# Fitting a nanobody to a DUF4844 domain

How does a binder cover a greasy surface that has charges along its edge? That is the problem posed by this largely helical site on a DUF4844 domain-containing protein from Hymenobacter. Its nonpolar side chains offer surface to bury, but the neighboring glutamates are costly to take out of water unless they find polar partners.

The target sequence: MQTTLFQKLESYVTRNNFPLADWDQRGLMPSSEETQQEMQVALVDFLRFLQSCIATLAPGSKPLTLAVQEYLEEWDIIEFDTEEREYLYDLACEILLIVGVNPDDISI

The starting nanobody: DVQLVESGGGLVQPGGSLRLSCAASESLSSILMVAWYRQGPGEQRELVAVISKKLNTFYADSVKGRFTISRDNAKNMVYLLMSNLRPEDTAVYYCNRLPGGPWGQGTQVTVSS

Modelled complex:
């Protein structure tokens, strides 16, 4: 089970998280390639944090939710504009479901 | 990079108390969360208690009300105060950071009459 969740998280490390179609769905022009790469770095940092947590914390557990809450409060994404940050938070919510954390339990 | 070293284990009678220590090799204040785990004979390692950088805590149901985790960033120490110990608390106790680092040697706690 833990190996399977690790692999699901790893798939987000390697996929295109910012495809043109998703920018279009949001009603936005895509950010520059440089900015998208910086957004990917921030997302990978979050993914690696989660991969480390699930090595010792059960999916959907209260301590995992606590760890996520405190990570996201300090997530270094202030450099991005409002729409870019919203995109990152939407992806983070999608990713949290993989590890059983209900995004409604996160206050950010 | 940060090493956490456990100490304070020993032999204690049922109902007794022990305080375990977790010493960090570098600044503890940069570590998001520290957790105590334990592994009894023939068992998998289980989470016991967690303390965050902001001093929020979590306890496993089996120890709630009997164990207290605390954190002293100035001393780079995390403690686990164990009270009303029972034979089923017998285990090797480990501390580790979250996100995790390598496991230490642990400290043995034996609760026996």
């Amino acid at each position: 089970m833990q190996t399977t969740l690790f692999q699901k998280l790893e798939s987000y490390v390697t996929r295109n998280n910012f495809p043109l179609a998703d920018w279009d769905q949001r009603g936005l022009m895509p950010s520059s390639e440089e900015t998208q790469q910086e957004m990917q770095v921030a997302l990978v940092d979050f993914l690696r944090f989660l991969q480390s947590c699930i090595a010792t914390l059960a999916p959907g557990s209260k301590p995992l939710t606590l760890a996520v809450q405190e990570y996201l409060e300090e997530w270094d994404i202030i450099e991005f504009d409002t729409e870019e940050r919203e995109y990152l938070y939407d992806l983070a919510c999608e990713i949290l479901l993989i590890v059983g954390v209900n995004p409604d339990d996160i206050s950010i | 990079d940060v090493q956490l070293v456990e100490s304070g284990g020993g032999l204690v009678q049922p109902g007794g108390s022990l305080r375990l220590s977790c010493a960090a090799s570098e600044s503890l204040s940069s570590i998001l969360m520290v957790a105590w785990y334990r592994q009894g004979p023939g068992e998998q390692r289980e989470l016991v208690a967690v303390i965050s950088k902001k001093l929020n805590t979590f306890y496993a149901d089996s120890v709630k009300g009997r164990f207290t985790i605390s954190r002293d960033n100035a001393k780079n120490m995390v403690y686990l105060l164990m009270s009303n110990l029972r034979p089923e608390d017998t285990a090797v106790y480990y501390c580790n950071r979250l996100p995790g680092g390598p496991w230490g040697q642990g400290t043995q706690v034996t609760v026996s009459s």

Every structure and every shift in binding here comes from computation, with no measurement to confirm it. Residues are numbered sequentially along each chain, without an antibody numbering scheme. Each mutant is built on the current lead, the best design so far, and compared with it. Substitutions are always in the nanobody.

## P99L

P99L comes out far behind in the prediction. Proline in CDR3 rests against the target's F49, whereas the leucine mutant yields no reliable complex. Proline restricts its backbone, so the loop may depend on that shape.

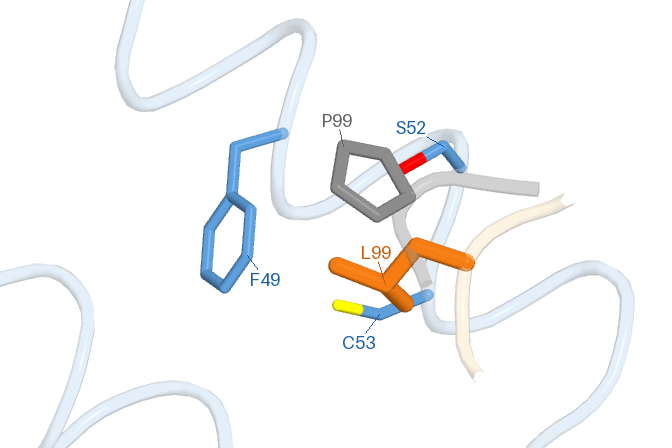
P99L near the target's F49, S52 and C53, with the old side chain gray, the new one orange and target residues blue. These views use one predicted model apiece and draw its polar contacts as dashes; the text counts only contacts that most of the models share.

## S52G

The S52G mutant is predicted to bind much worse. The nanobody's S52, in CDR2, hydrogen-bonds to the target's E70, which glycine hardly reaches. The nanobody's N56 also loses its bond to E70. A new backbone bond from K53 apparently cannot replace these side-chain partners for the carboxylate.

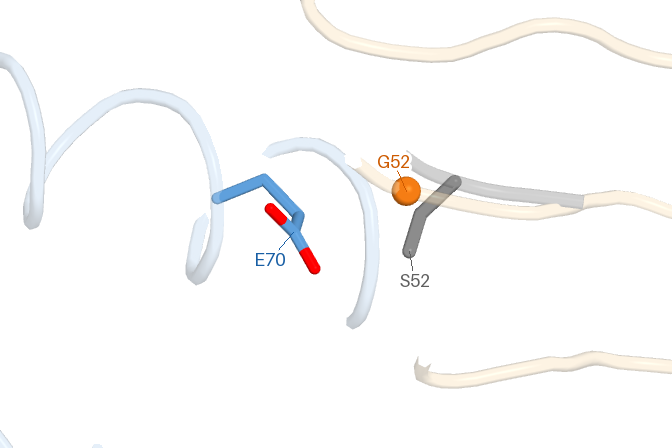
S52G beside the target's E70.

## K54H

K54H is predicted to be deleterious. This CDR2 lysine forms a salt bridge with the target's E73. Histidine instead hydrogen-bonds to E70 and touches E74, but it is shorter and mostly uncharged, and the lost ion pair probably matters more.

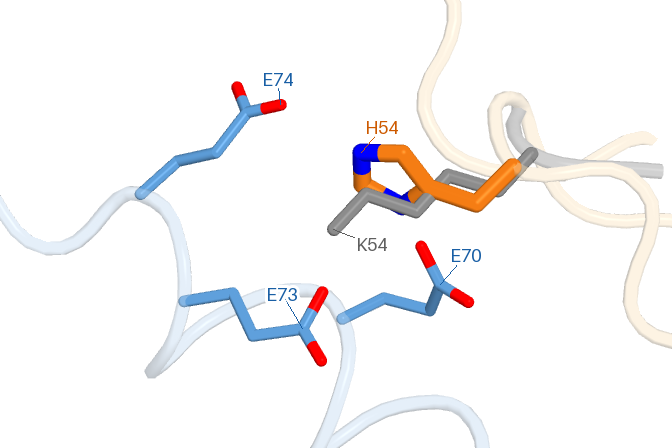
K54H with the target's E70, E73 and E74.

## F58Q and L98Y

Together, F58Q and L98Y fall far behind in the prediction. Originally F58 in CDR2 covers the target's K62 and P63, while L98 in CDR3 meets its L57. The mutant cannot be placed with confidence, and either substitution could be responsible.

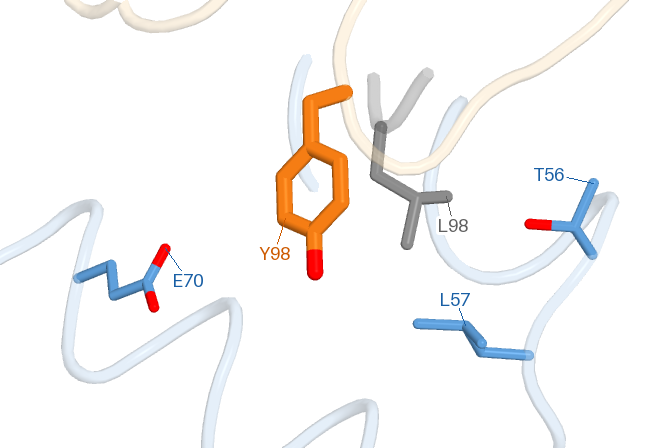
L98Y near the target's T56, L57 and E70.

## V50F

With V50F, the nanobody is predicted to bind better. Valine in CDR2 only grazes the target's P63, while phenylalanine lies against both P63 and L66. The neighboring F58 now reaches L66 too, as M33 gives up that contact. The ring seems to fill spare room over a nonpolar patch, and this mutant becomes the current lead.

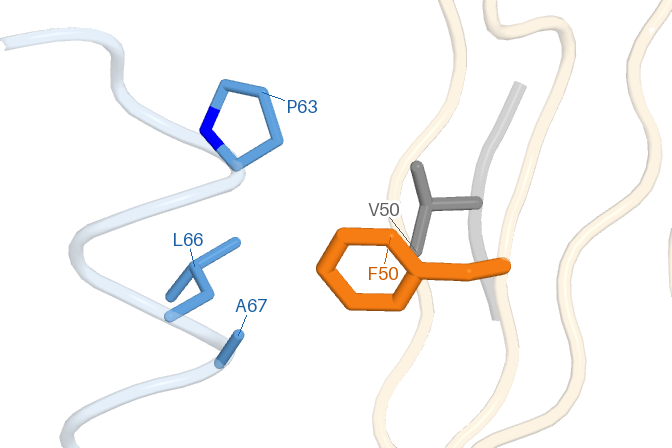
V50F facing the target's P63, L66 and A67.

## S52N and P99L

Combining S52N with P99L is predicted to be strongly deleterious. The substitutions replace the serine bonded to the target's E70 and the proline against its F49, and no dependable complex emerges. P99L already fared badly alone, so we learn little about asparagine.

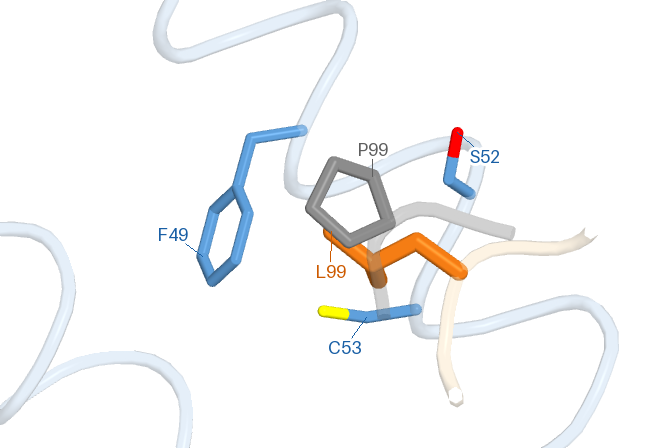
P99L near the target's F49, S52 and C53.

## F58V

F58V is predicted to bind far worse. In the current lead, the ring spans the target's K62, P63 and L66; with valine, the binding position is uncertain. A short, branched side chain probably cannot cover so broad a surface.

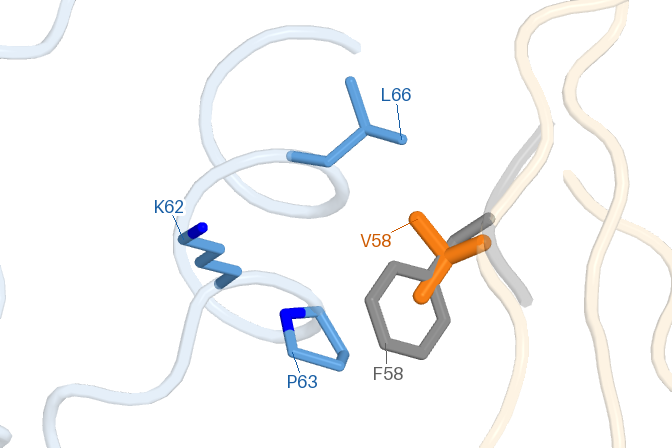
F58V with the target's K62, P63 and L66.

## L32A

The prediction puts L32A far behind. This CDR1 leucine nestles against the target's F49, E70 and Y71, and the alanine mutant has no trustworthy docked structure. Trimming to a methyl group would plausibly leave a gap beside the aromatic rings.

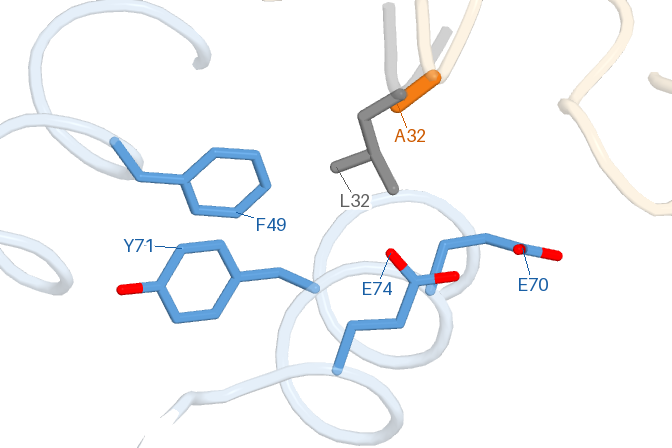
L32A among the target's F49, E70, Y71 and E74.

## P99H

P99H is predicted to bind worse. Histidine keeps proline's contact with the target's F49, but nearby interactions disappear: the nanobody's L98 leaves C53, its W103 leaves T56, and its G100 loses a backbone hydrogen bond to the target's S52. This again suggests that proline positions the loop.

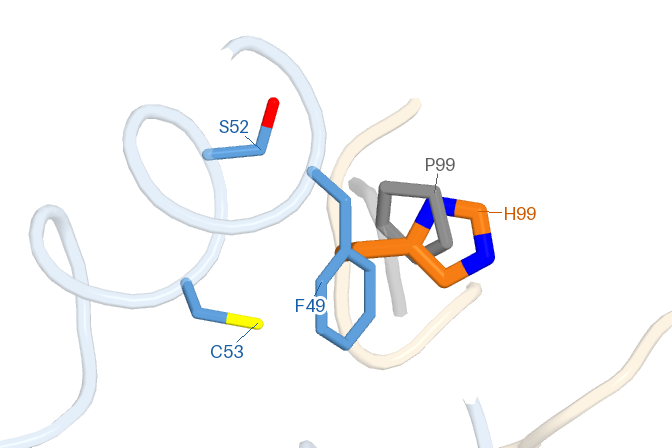
P99H beside the target's F49, S52 and C53.

## S52N and F58Y

S52N paired with F58Y comes out far behind in the prediction. One alters a hydrogen-bond partner of the target's E70, and the other adds a hydroxyl to the ring over K62, P63 and L66. Without a reliable complex or either single mutant, we cannot divide the blame.

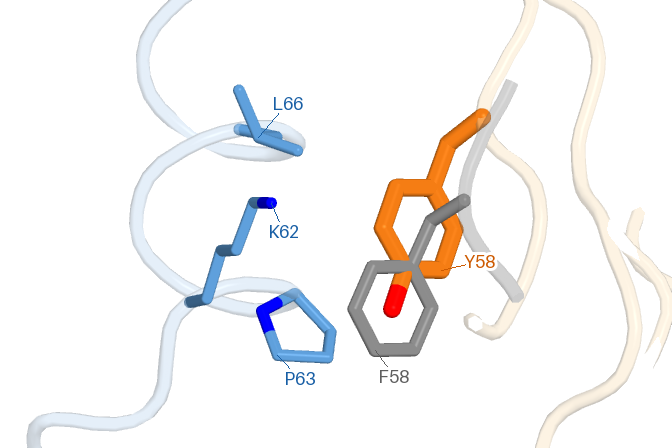
F58Y near the target's K62, P63 and L66.

## L32V and F58R

Predicted binding is much worse with L32V and F58R, and the placement is uncertain. Valine shortens the side chain that meets the target's F49 and Y71, while arginine replaces a ring with a positive charge near its K62. Either could hurt.

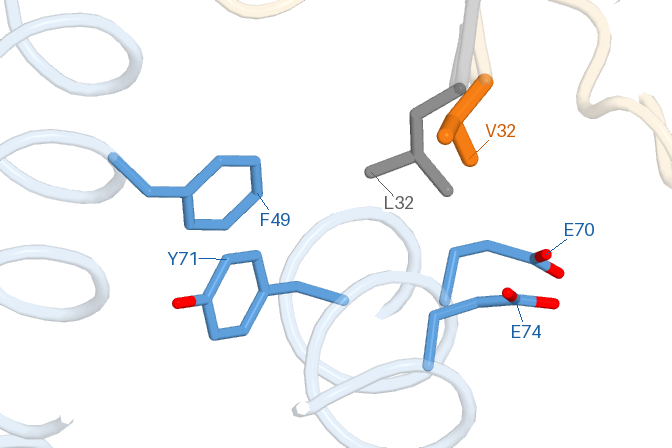
L32V laid onto the earlier design's pose, with the target's F49, E70, Y71 and E74.

## F58Y and L98I

F58Y with L98I is predicted to be beneficial. Tyrosine keeps the ring on the target's P63 and L66, though contact with K62 drops away. L98 had been resting on the target's C53, whereas isoleucine only brushes F49, C53, L57 and A67. These contacts do not explain the gain, and neither substitution can claim it alone.

Both enter the current lead. Since tyrosine is tolerated here, suspicion for the earlier S52N and F58Y result shifts toward asparagine.

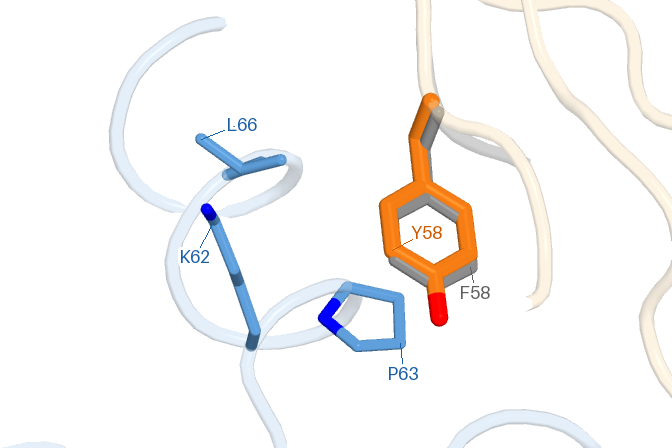
F58Y against the target's K62, P63 and L66.

## F50M and N56P

The F50M and N56P mutant comes out behind in the prediction. Methionine preserves phenylalanine's contacts with the target's P63 and L66, but proline cannot donate the hydrogen bond that this CDR2 asparagine makes to E70. That loss is a plausible cause, although removing the ring may also cost something.

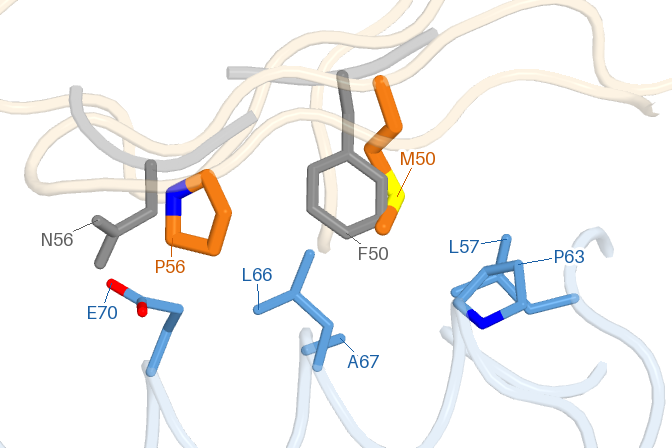
F50M and N56P with the target's L57, P63, L66, A67 and E70.

## K53R

K53R is predicted to be neutral. Lysine and arginine both form a salt bridge from CDR2 to the target's E74, so the charge seems to matter more than the group carrying it. The current lead keeps lysine.

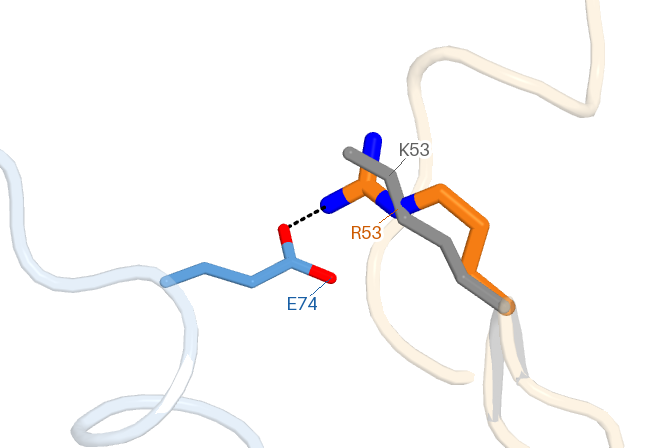
K53R beside the target's E74.

## Y58I

A large loss in binding is predicted for Y58I. Isoleucine touches the target's P63 and L66, as tyrosine does, and even reaches K62. Elsewhere, however, the nanobody's L32 loses contact with E70, its M33 with F49 and its L47 with L57. As with valine, a branched side chain seems a poor stand-in for a flat ring.

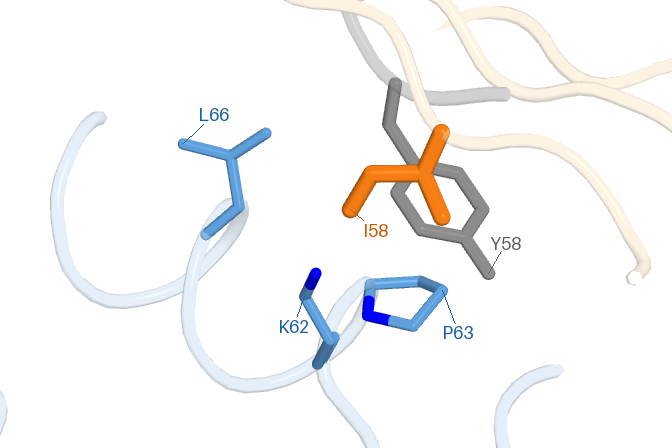
Y58I over the target's K62, P63 and L66.

## M33L

M33L comes out ahead in the prediction. In the current lead, this CDR1 methionine touches the target's F49, A67 and E70, while leucine keeps only A67. The contacts alone do not account for the gain, though a less flexible side chain may be cheaper to fix in place. The substitution is carried forward.

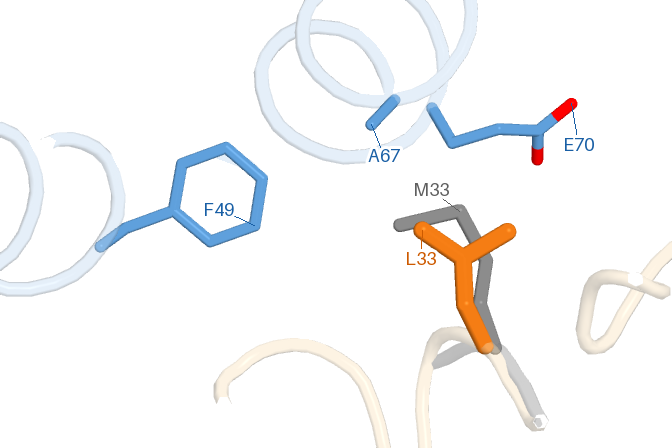
M33L near the target's F49, A67 and E70.

## L32F and I98F

L32F plus I98F is predicted to be highly deleterious. F32 retains leucine's contacts with the target's F49, E70 and Y71, and F98 adds A67 to isoleucine's contact with L57. But in the nanobody's framework, Y37 loses its hold on the target's T56, hydrogen bond included, and L47 leaves L57. The extra bulk of one or both rings may lever the framework away.

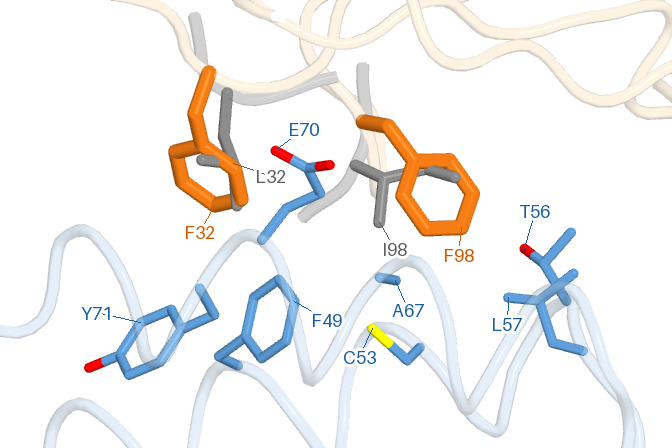
L32F and I98F among the target's F49, C53, T56, L57, A67, E70 and Y71.

## G100Y

G100Y is predicted to bind worse. Tyrosine retains this CDR3 glycine's backbone hydrogen bond to the target's S52 and adds packing against that serine and A55. Nothing in those contacts explains the setback; perhaps the loop needs a backbone shape that glycine adopts more easily.

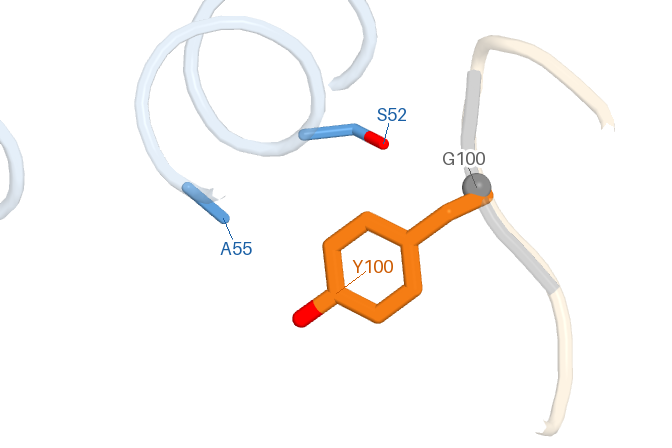
G100Y beside the target's S52 and A55.

## L32D

L32D lands far behind in the prediction. Aspartate gives up leucine's packing against the target's F49, E70 and Y71 and brings a negative charge close to E74. Lost nonpolar burial and charge repulsion probably both contribute.

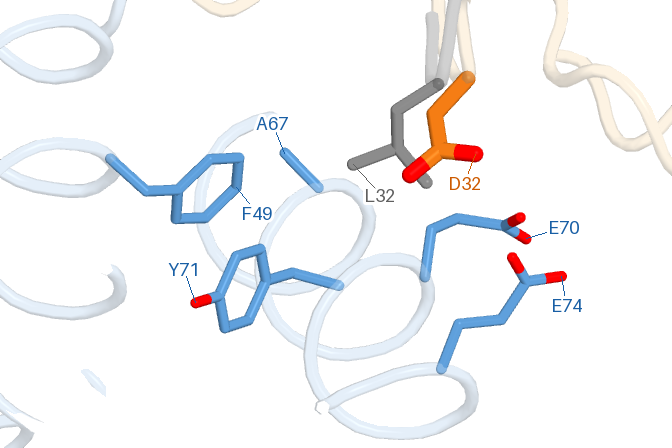
L32D among the target's F49, A67, E70, Y71 and E74.

## What this target wants

The best design overall carries M33L, V50F, F58Y and L98I. It is predicted to bind far better than the starting nanobody, with a confidently modelled interface.

Its sequence: DVQLVESGGGLVQPGGSLRLSCAASESLSSILLVAWYRQGPGEQRELVAFISKKLNTYYADSVKGRFTISRDNAKNMVYLLMSNLRPEDTAVYYCNRIPGGPWGQGTQVTVSS

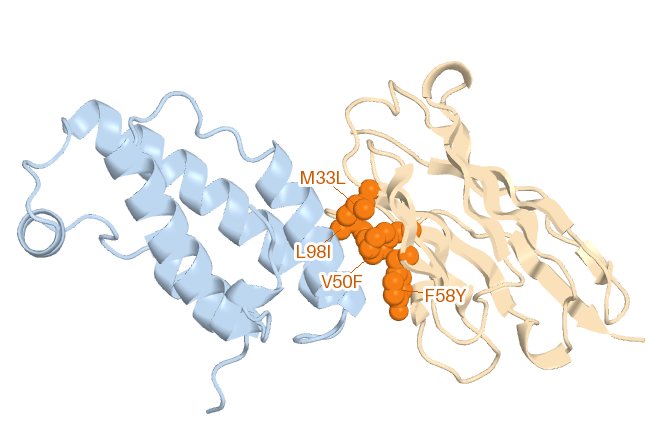
The final complex, with the target pale blue, the nanobody pale orange and side chains that differ from the start as orange spheres.

Over the target's P63 and L66, the predictions favor aromatic rings: phenylalanine at nanobody position 50, and tyrosine or phenylalanine at 58. Elsewhere on the nonpolar surface, they favor medium-sized aliphatic side chains, with L32 against the target's F49 and Y71, L33 against A67 and I98 near L57.

Along the acidic edge, they favor hydrogen-bond donors and positive charges. The nanobody's S52 and N56 serve the target's E70, K54 pairs with E73, and either lysine or arginine at 53 pairs with E74. In CDR3, they favor keeping P99 against the target's F49 and G100 bonded to its S52. The framework's Y37, L47 and W103 complete the interface around the target's T56 and L57, though they are never varied here.

The predictions argue against a tiny or acidic residue at nanobody position 32, valine or isoleucine at 58, rings at 32 and 98 together, and removing the glutamates' partners. Throughout, modelled binding seems to depend more on a fit that leaves neighboring interactions intact than on how much a side chain touches.